Substitutions in a minibinder directed at a bacterial CdiI immunity protein

The starting design is a 92-residue minibinder that lays its third and fourth helices against a bacterial CdiI immunity protein domain-containing protein.

Target sequence: MSEVNYRASIFHYLEGMSDLKNQSEIGAVEAFCIWFDDLYYPCFDSSVYNHGVYEEGLEIFRSCFSEEELKAMSNYHNFIDSIVDEFVVERDWPEIQNDPNWIQLTEEAKIAVNAFNQ

Starting binder sequence: SPLDLDLDEVYRIVEAAVGRGDVDELARFFRDLIRYFEERGADKAVRKAEAIYEYVERFKEKKADEEGMERFKRIVRFLFRRLLKYLRKLQQ

Predicted complex (target, then binder):
């Protein structure tokens, strides 16, 4: 945890998600697990942390980003959270990439990448 | 809510089964949850539990190495947490 570079990890993930043509074929559910369980600290399960540890980590996480970056990440998070249930069933990769919600997720990732480049 | 389910106990059962890598136990547990939700007309809970059940059943058909098992555990935990979040909201 203390050795994780939150900003670099989030940015690399968003870059990977933002380029529909060159996305790795990892599947929708894996991409969701990475965001929810590995990267976006605010949505981690606070109940598994000792008292005060989650809140301290959240402070560290937020300190790695600008307000504009935090807002962009929150917008990306809200969108990915709204579509997760549509993609839990295993689907062929081309079908996923042609789904309007997946294409929109790619666009939300592009918006977030742009915020990071400012 | 028409659901009378101890969600802390459900959490403990699933986490223990995932920790053991007991794919058959997970399949049986989610099948039983589907039945429970069906009997009570909780259609959205049924769909969420069915997604998990289907994923677990497909994994049984594979010869997974250690990496495949760890990936399985991550995905089941992820899907299960989403089901729990929904169920906690229903019981408020």
């Amino acid at each position: 945890m203390s050795e994780v570079n939150y900003r670099a990890s989030i940015f690399h993930y968003l870059e990977g998600m933002s380029d529909l043509k060159n996305q790795s074929e990892i599947g929708a559910v894996e991409a969701f697990c990475i965001w929810f369980d590995d990267l976006y600290y605010p949505c981690f399960d606070s109940s598994v942390y000792n008292h005060g540890v989650y809140e301290e980590g959240l402070e560290i996480f937020r300190s790695c980003f600008s307000e504009e970056e935090l807002k962009a990440m929150s917008n990306y998070h809200n969108f990915i959270d709204s579509i997760v249930d549509e993609f839990v069933v295993e689907r062929d990769w081309p079908e996923i990439q042609n789904d309007p919600n997946w294409i929109q997720l790619t666009e939300e990732a592009k918006i977030a990448v742009n915020a990071f480049n400012q | 809510s028409p659901l009378d389910l101890d969600l802390d106990e459900v959490y403990r059962i699933v986490e223990a089964a995932v920790g053991r890598g007991d794919v058959d136990e997970l399949a049986r547990f989610f099948r039983d949850l589907i039945r429970y939700f069906e009997e009570r007309g909780a259609d959205k809970a049924v769909r969420k539990a069915e997604a998990i059940y289907e994923y677990v059943e497909r994994f049984k058909e594979k010869k997974a190495d250690e990496e495949g098992m760890e990936r399985f555990k991550r995905i089941v935990r992820f899907l299960f947490r989403r089901l729990l979040k929904y169920l906690r909201k229903l019981q408020q």

All structures and outcomes here are computed, and none has been measured in a laboratory.

On binder helix 4, F78 rests against target V29, F32, C33, F36 and V84, flanked by binder I75 and L79. Around this hydrophobic center, binder K48 and R58 on helix 3 and R71, R74, R81 and R82 on helix 4 form salt bridges with acidic target residues. Each trial alters the best design so far, called the incumbent, and its substitutions are kept only if it improves on that design. Residues belong to the binder unless assigned to the target.

Trial 1, F78E/R82W, replaces the central phenylalanine and an arginine that pairs with target D81 and D85. The prediction is that this weakens binding. The variant cannot be placed reliably on the target. Burying a carboxylate in a hydrophobic patch and losing salt bridges are both plausible costs.

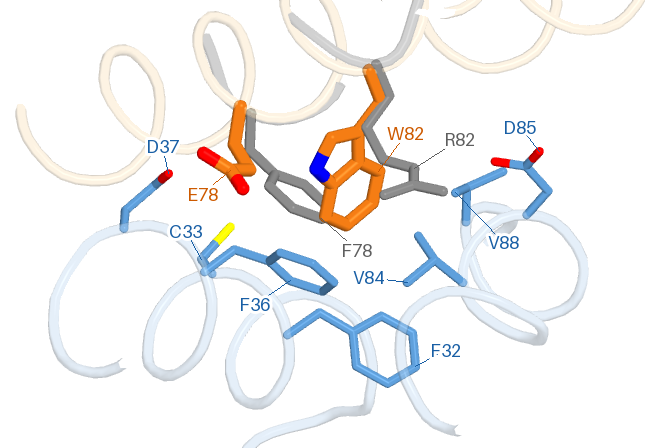
F78E/R82W overlaid on the earlier design's pose, with old side chains gray, new ones orange, and target residues including F32, F36, V84 and D85 blue. In every panel, a dashed line is a polar contact in that particular model; only those that persist from model to model count as bonds in the text.

Trial 2, R58Y/R71G, removes arginines that pair with target E90 and E30, respectively. What it produces is roughly unaltered predicted binding. Y58 leans on target E90, while G71 makes no lasting contact, so neither salt bridge appears essential.

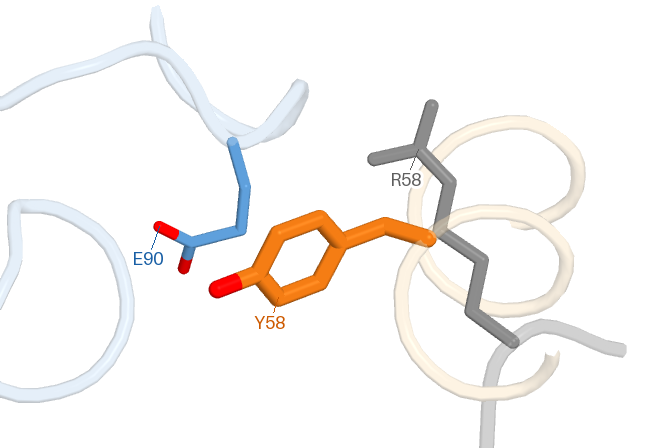
R58Y beside target E90.

Trial 3, E54K/R58A, reverses a helix 3 charge that grazes target V89 and shortens the partner of target E90. So edited, the binder is expected to bind about as strongly. K54 still only brushes target V89 and A58 loses contact, suggesting that charge matters little at this edge.

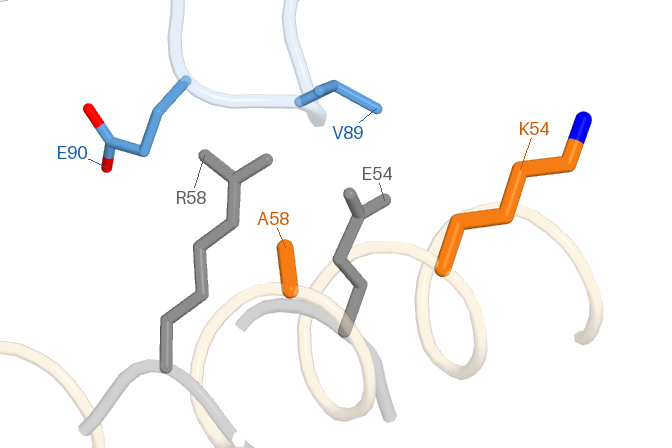
E54K/R58A near target V89 and E90.

Trial 4, R58Q/L79R, changes the same arginine and a leucine that rests on target V88. Once the pair is introduced, the modelled interaction weakens, and no dependable arrangement emerges. Since position 58 tolerates other replacements, the likelier cause is the charged R79 entering a hydrophobic contact.

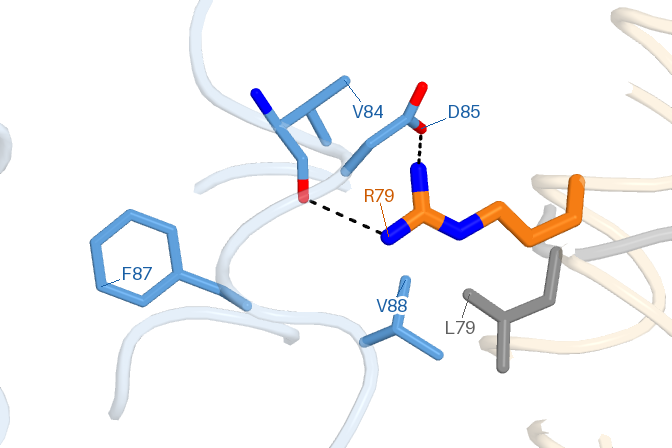
L79R with target V84, D85, F87 and V88.

Trial 5, R58K/R71K/R82K, puts lysine in place of the arginines that engage target E90, E30, D81 and D85. The expectation is that this weakens binding. The variant's position is uncertain, although its charge is unchanged. Positions 58 and 71 have already done without arginine, so position 82 may need the broad hydrogen-bonding head of that side chain.

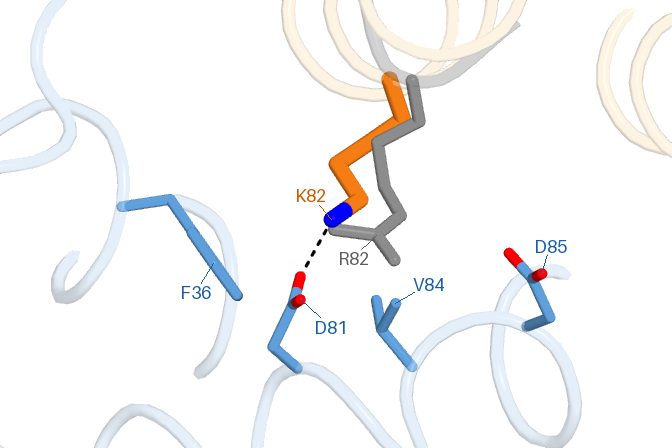
R82K with target F36, D81, V84 and D85.

Trial 6, R58K/R71F/L79I, alters residues that touch target E90, E30 and V88, respectively. What results is much the same computed binding. K58 scarcely reaches target E90, F71 lies against target E30, and I79 keeps the contact with target V88. Nearby, R74 trades its salt bridge to target E30 for packing against target C33. Position 79 seems to accept another aliphatic side chain.

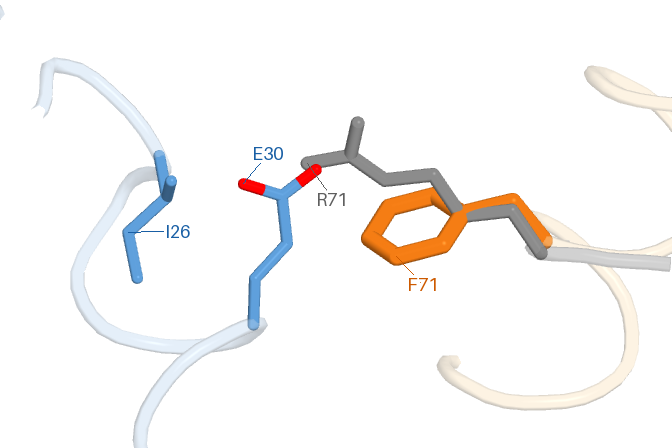
R71F beside target I26 and E30.

Trial 7, K48V/I75F, replaces the lysine paired with target D85 and the isoleucine resting on target V29. With these substitutions, the binder is predicted to bind less strongly. No clear binding geometry is found. The larger ring may crowd the interface, the lost salt bridge may matter, or both.

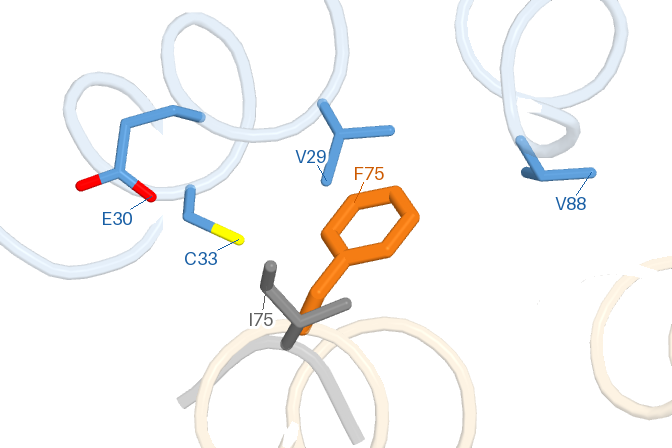
I75F with target V29, E30, C33 and V88.

Trial 8, K48M/R71D/R82Y, changes basic residues that pair with target D85, E30 and D81. Once these are introduced, the predicted interaction weakens and the placement becomes unreliable. Removing positive charges and adding a negative one probably suits this acidic surface poorly, though no single substitution can be blamed.

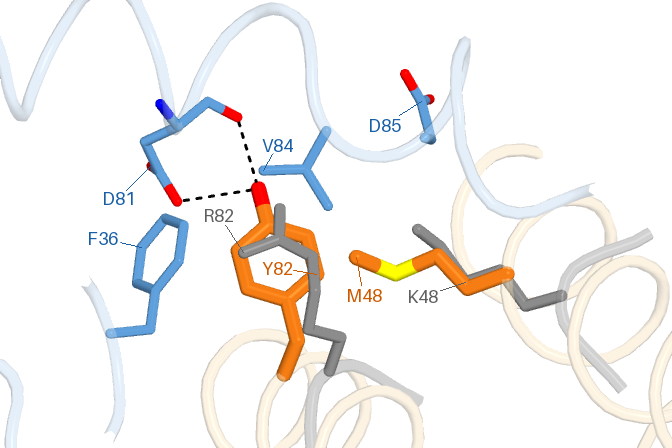
K48M/R82Y with target F36, D81, V84 and D85.

Trial 9, A51Y/R74F, puts aromatic rings in place of a helix 3 alanine touching target V88 and an arginine bridging target E30 and D38. The prediction is for weaker binding, with no settled complex to inspect. Tyrosine may be too large for its site, and phenylalanine cannot replace the salt bridges.

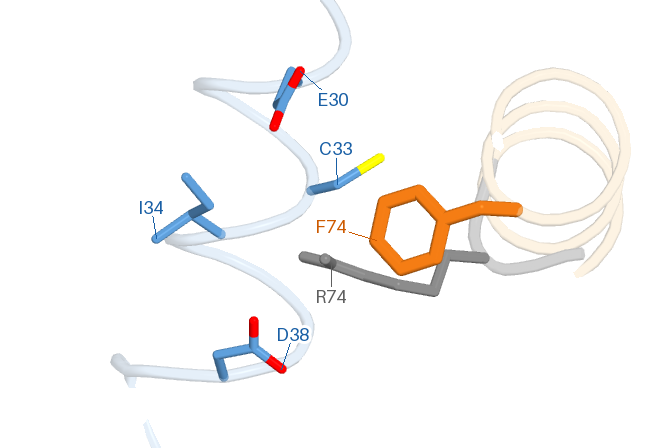
R74F with target E30, C33, I34 and D38.

Trial 10, R58Q/I75A, neutralizes the partner of target E90 and trims the side chain on target V29. What this produces is tighter predicted binding, and the variant becomes the incumbent. Q58 lies against target E90 and hydrogen bonds to its backbone, while A75 only skims target V29 and C33. E54 now meets target V89, and Y55 meets target V29 and V88. The smaller residue at 75 may let helix 3 settle closer, although neither substitution is tested alone.

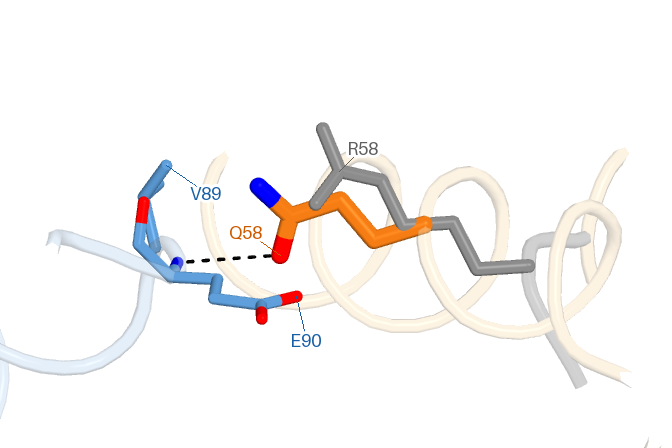
R58Q beside target V89 and E90.

Trial 11, E54I/Q58R/F78V, alters the contacts with target V89 and E90 and shrinks the central aromatic residue. Edited this way, the binder is expected to bind about as strongly as the incumbent. I54 and R58 only graze target V89, and V78 contacts target C33, F36 and D37. R81 gains packing against target D45 and R82 regains a salt bridge to target D85, which may offset the reduced hydrophobic contact.

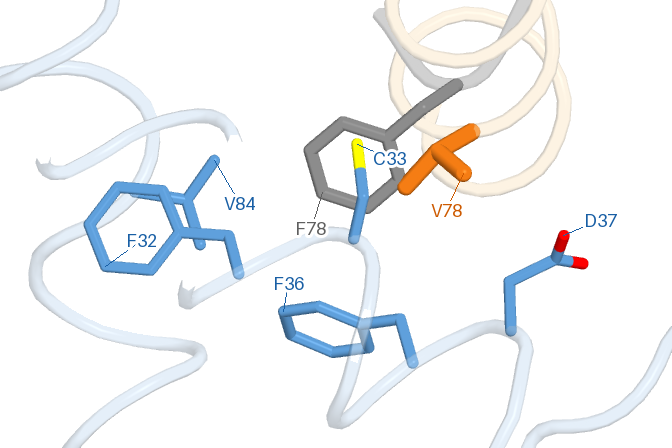
F78V with target F32, C33, F36, D37 and V84.

Trial 12, K48M/R82E, replaces the lysine paired with target D85 and the arginine that holds target D81 by both side chain and backbone. Once the pair is introduced, the modelled interaction weakens sharply. No trustworthy placement remains. Glutamate at 82 would face target D81 and D85, so repulsion probably compounds the lost salt bridges.

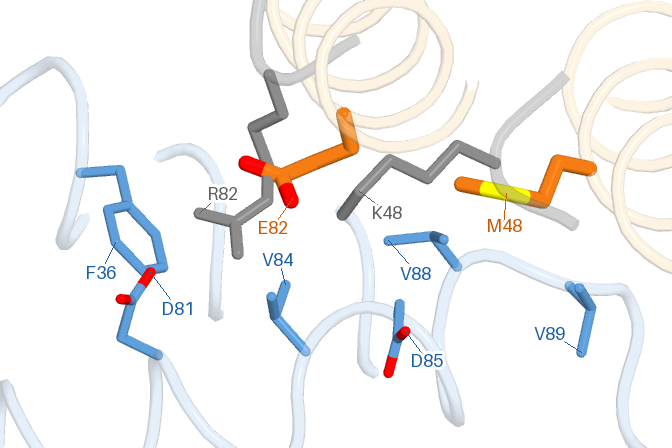
K48M/R82E with target residues including D81, V84 and D85.

Trial 13, R74G/F78W, removes a side chain that touches target C33 and pairs with target D38, and enlarges the ring in the hydrophobic patch. The expectation is that this greatly weakens binding. The new contacts cannot be assigned with confidence. Glycine forfeits a salt bridge and may loosen helix 4, while tryptophan may fit the patch poorly.

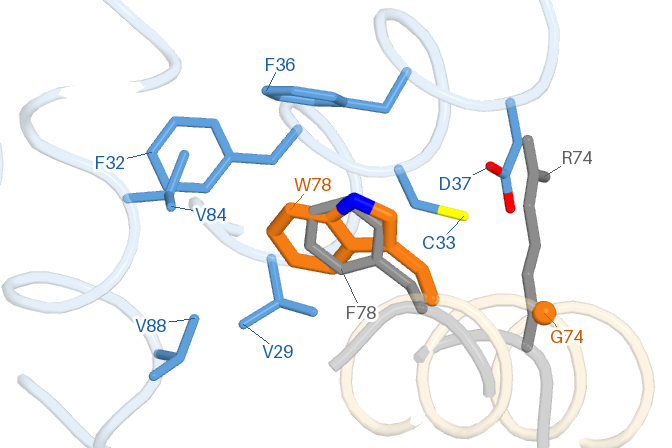
R74G/F78W with target residues including F32, C33, F36 and V84.

Trial 14, R71M/F78N, changes the arginine lying against target E30 and the phenylalanine covering target F32, C33, F36 and V84. What follows is weaker computed binding, without a well-defined complex. Because position 71 has tolerated both glycine and phenylalanine, the polar asparagine in the hydrophobic patch is the more probable cause.

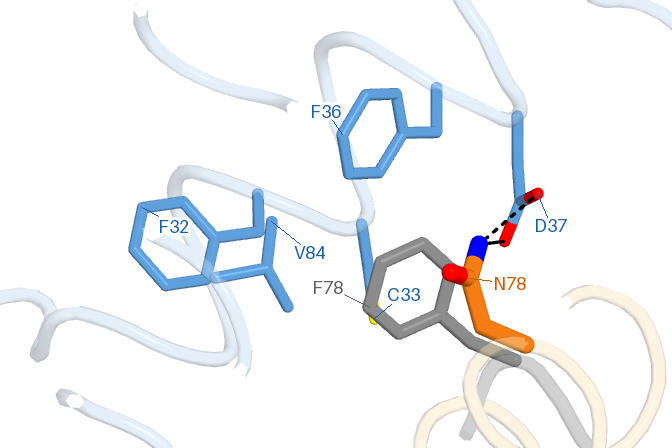
F78N with target F32, C33, F36, D37 and V84.

Trial 15, K62R/R74H/F78W, alters a loop lysine paired with target E90, the arginine paired with target D38, and the central phenylalanine. So changed, the binder is predicted to bind less strongly. R62 bridges target E30 and E90, H74 hydrogen bonds to target D37, and W78 covers the patch. However, the salt bridge to target D38 is gone, Y55 leaves target V88, and R82 leaves target V84. The bulkier ring may gain contact at its neighbors' expense.

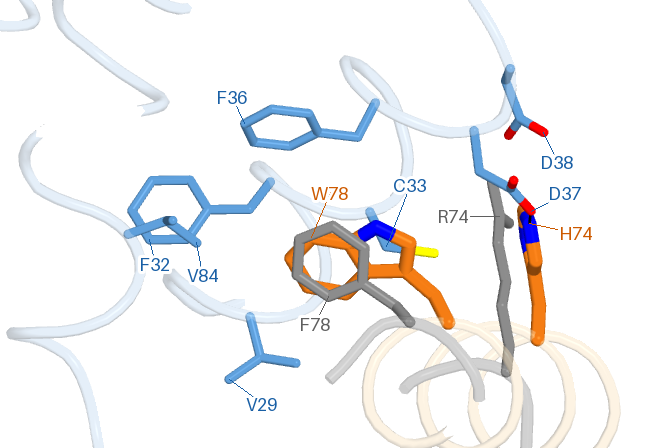
R74H/F78W with target residues including C33, F36, D37 and D38.

Trial 16, A51V/K60M, enlarges the alanine on target V88 and replaces a helix 3 lysine that has no persistent target contact. Once these are introduced, the predicted interaction strengthens, and both are carried forward. V51 touches target D85 as well as V88, and Q58 gains target V89, although Y55 loses target V29. M60 stays off the interface. Valine plausibly fills a small gap, but an indirect contribution from methionine cannot be excluded.

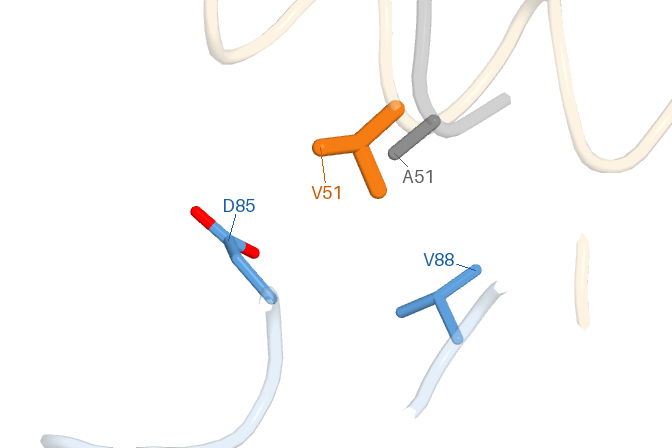
A51V beside target D85 and V88.

Trial 17, V10L/Y11R/R71L, changes two helix 1 residues with no regular target contact and an arginine that now only brushes target E30. The prediction is that this strengthens binding, and the variant becomes the incumbent. R11 forms a salt bridge with target D45 and a hydrogen bond with target S47. L71 rests on target E30, R81 gains contact with target D45, and L10 remains uninvolved. Extending the interface to helix 1 is a likely explanation, though the three substitutions are not separated.

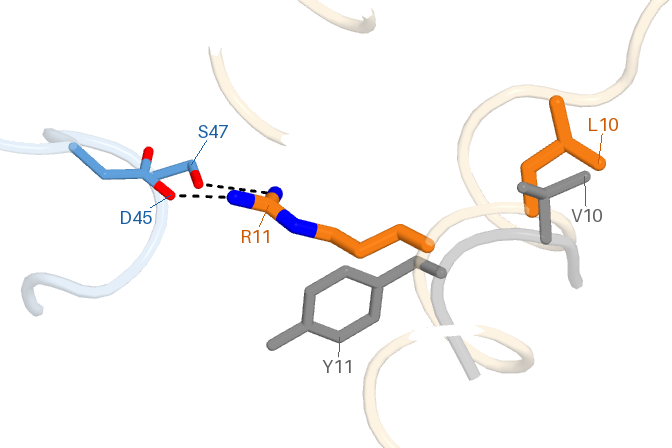
V10L/Y11R with target D45 and S47.

Trial 18, K48E/Q58L, reverses the charge of a lysine in slight contact with target D85 and replaces the glutamine bonded to the backbone of target E90. What it produces is far weaker predicted binding. E48 sits close to the similarly charged target D85, and L58 hardly reaches target V89 and E90. R11 loses its bond to target S47 and Y55 leaves target V88, although R82 gains a salt bridge to target D85. Repulsion and the missing backbone hydrogen bond may both contribute.

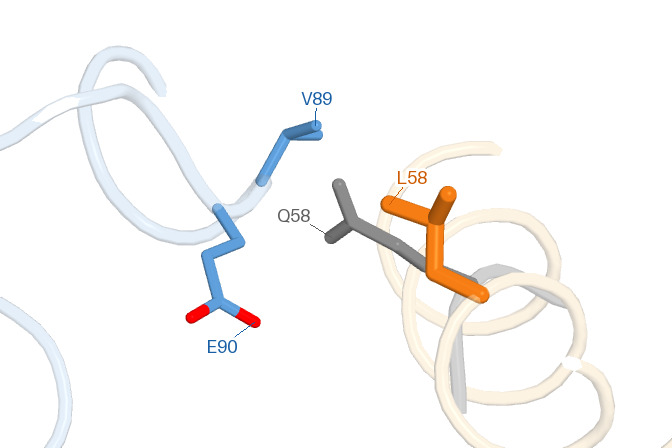
Q58L beside target V89 and E90.

The best design overall comes from trial 17 and carries V10L/Y11R/A51V/R58Q/K60M/R71L/I75A. It is predicted to bind far better than the starting design, and its interface is modelled with confidence.

Final binder sequence: SPLDLDLDELRRIVEAAVGRGDVDELARFFRDLIRYFEERGADKAVRKAEVIYEYVEQFMEKKADEEGMELFKRAVRFLFRRLLKYLRKLQQ

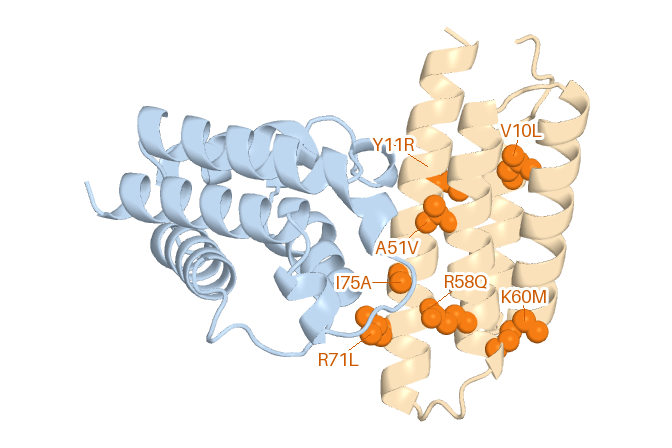
The whole final complex, with the target pale blue, the binder pale orange, and side chains that differ from the start as orange spheres.

The predictions favor a binder with a closely fitted hydrophobic center and a positively charged rim. At the center, F78 covers target F32, C33, F36 and V84, while V51, Y55 and L79 surround target V88 and position 75 stays small. Valine at 78 and isoleucine at 79 are tolerated in the combinations tried. On the rim, R74, R81, R82 and R11 pair with target D38, D37, D81 and D45, respectively, and K48 is retained near target D85. Along the target loop bearing V89 and E90, glutamine at 58 supplies a backbone hydrogen bond and K62 a salt bridge. Neither position 58 nor position 71 needs a charge, and leucine serves at 71.

The predictions disfavor acidic residues at 48 or 82, polar or charged residues at 78 or 79, and greater bulk in the form of tyrosine at 51, phenylalanine at 75 or tryptophan at 78. Every variant that replaces K48, R74 or R82 also fares worse, even with lysine at 82. Because all substitutions come in combinations, these preferences for individual positions remain inferences.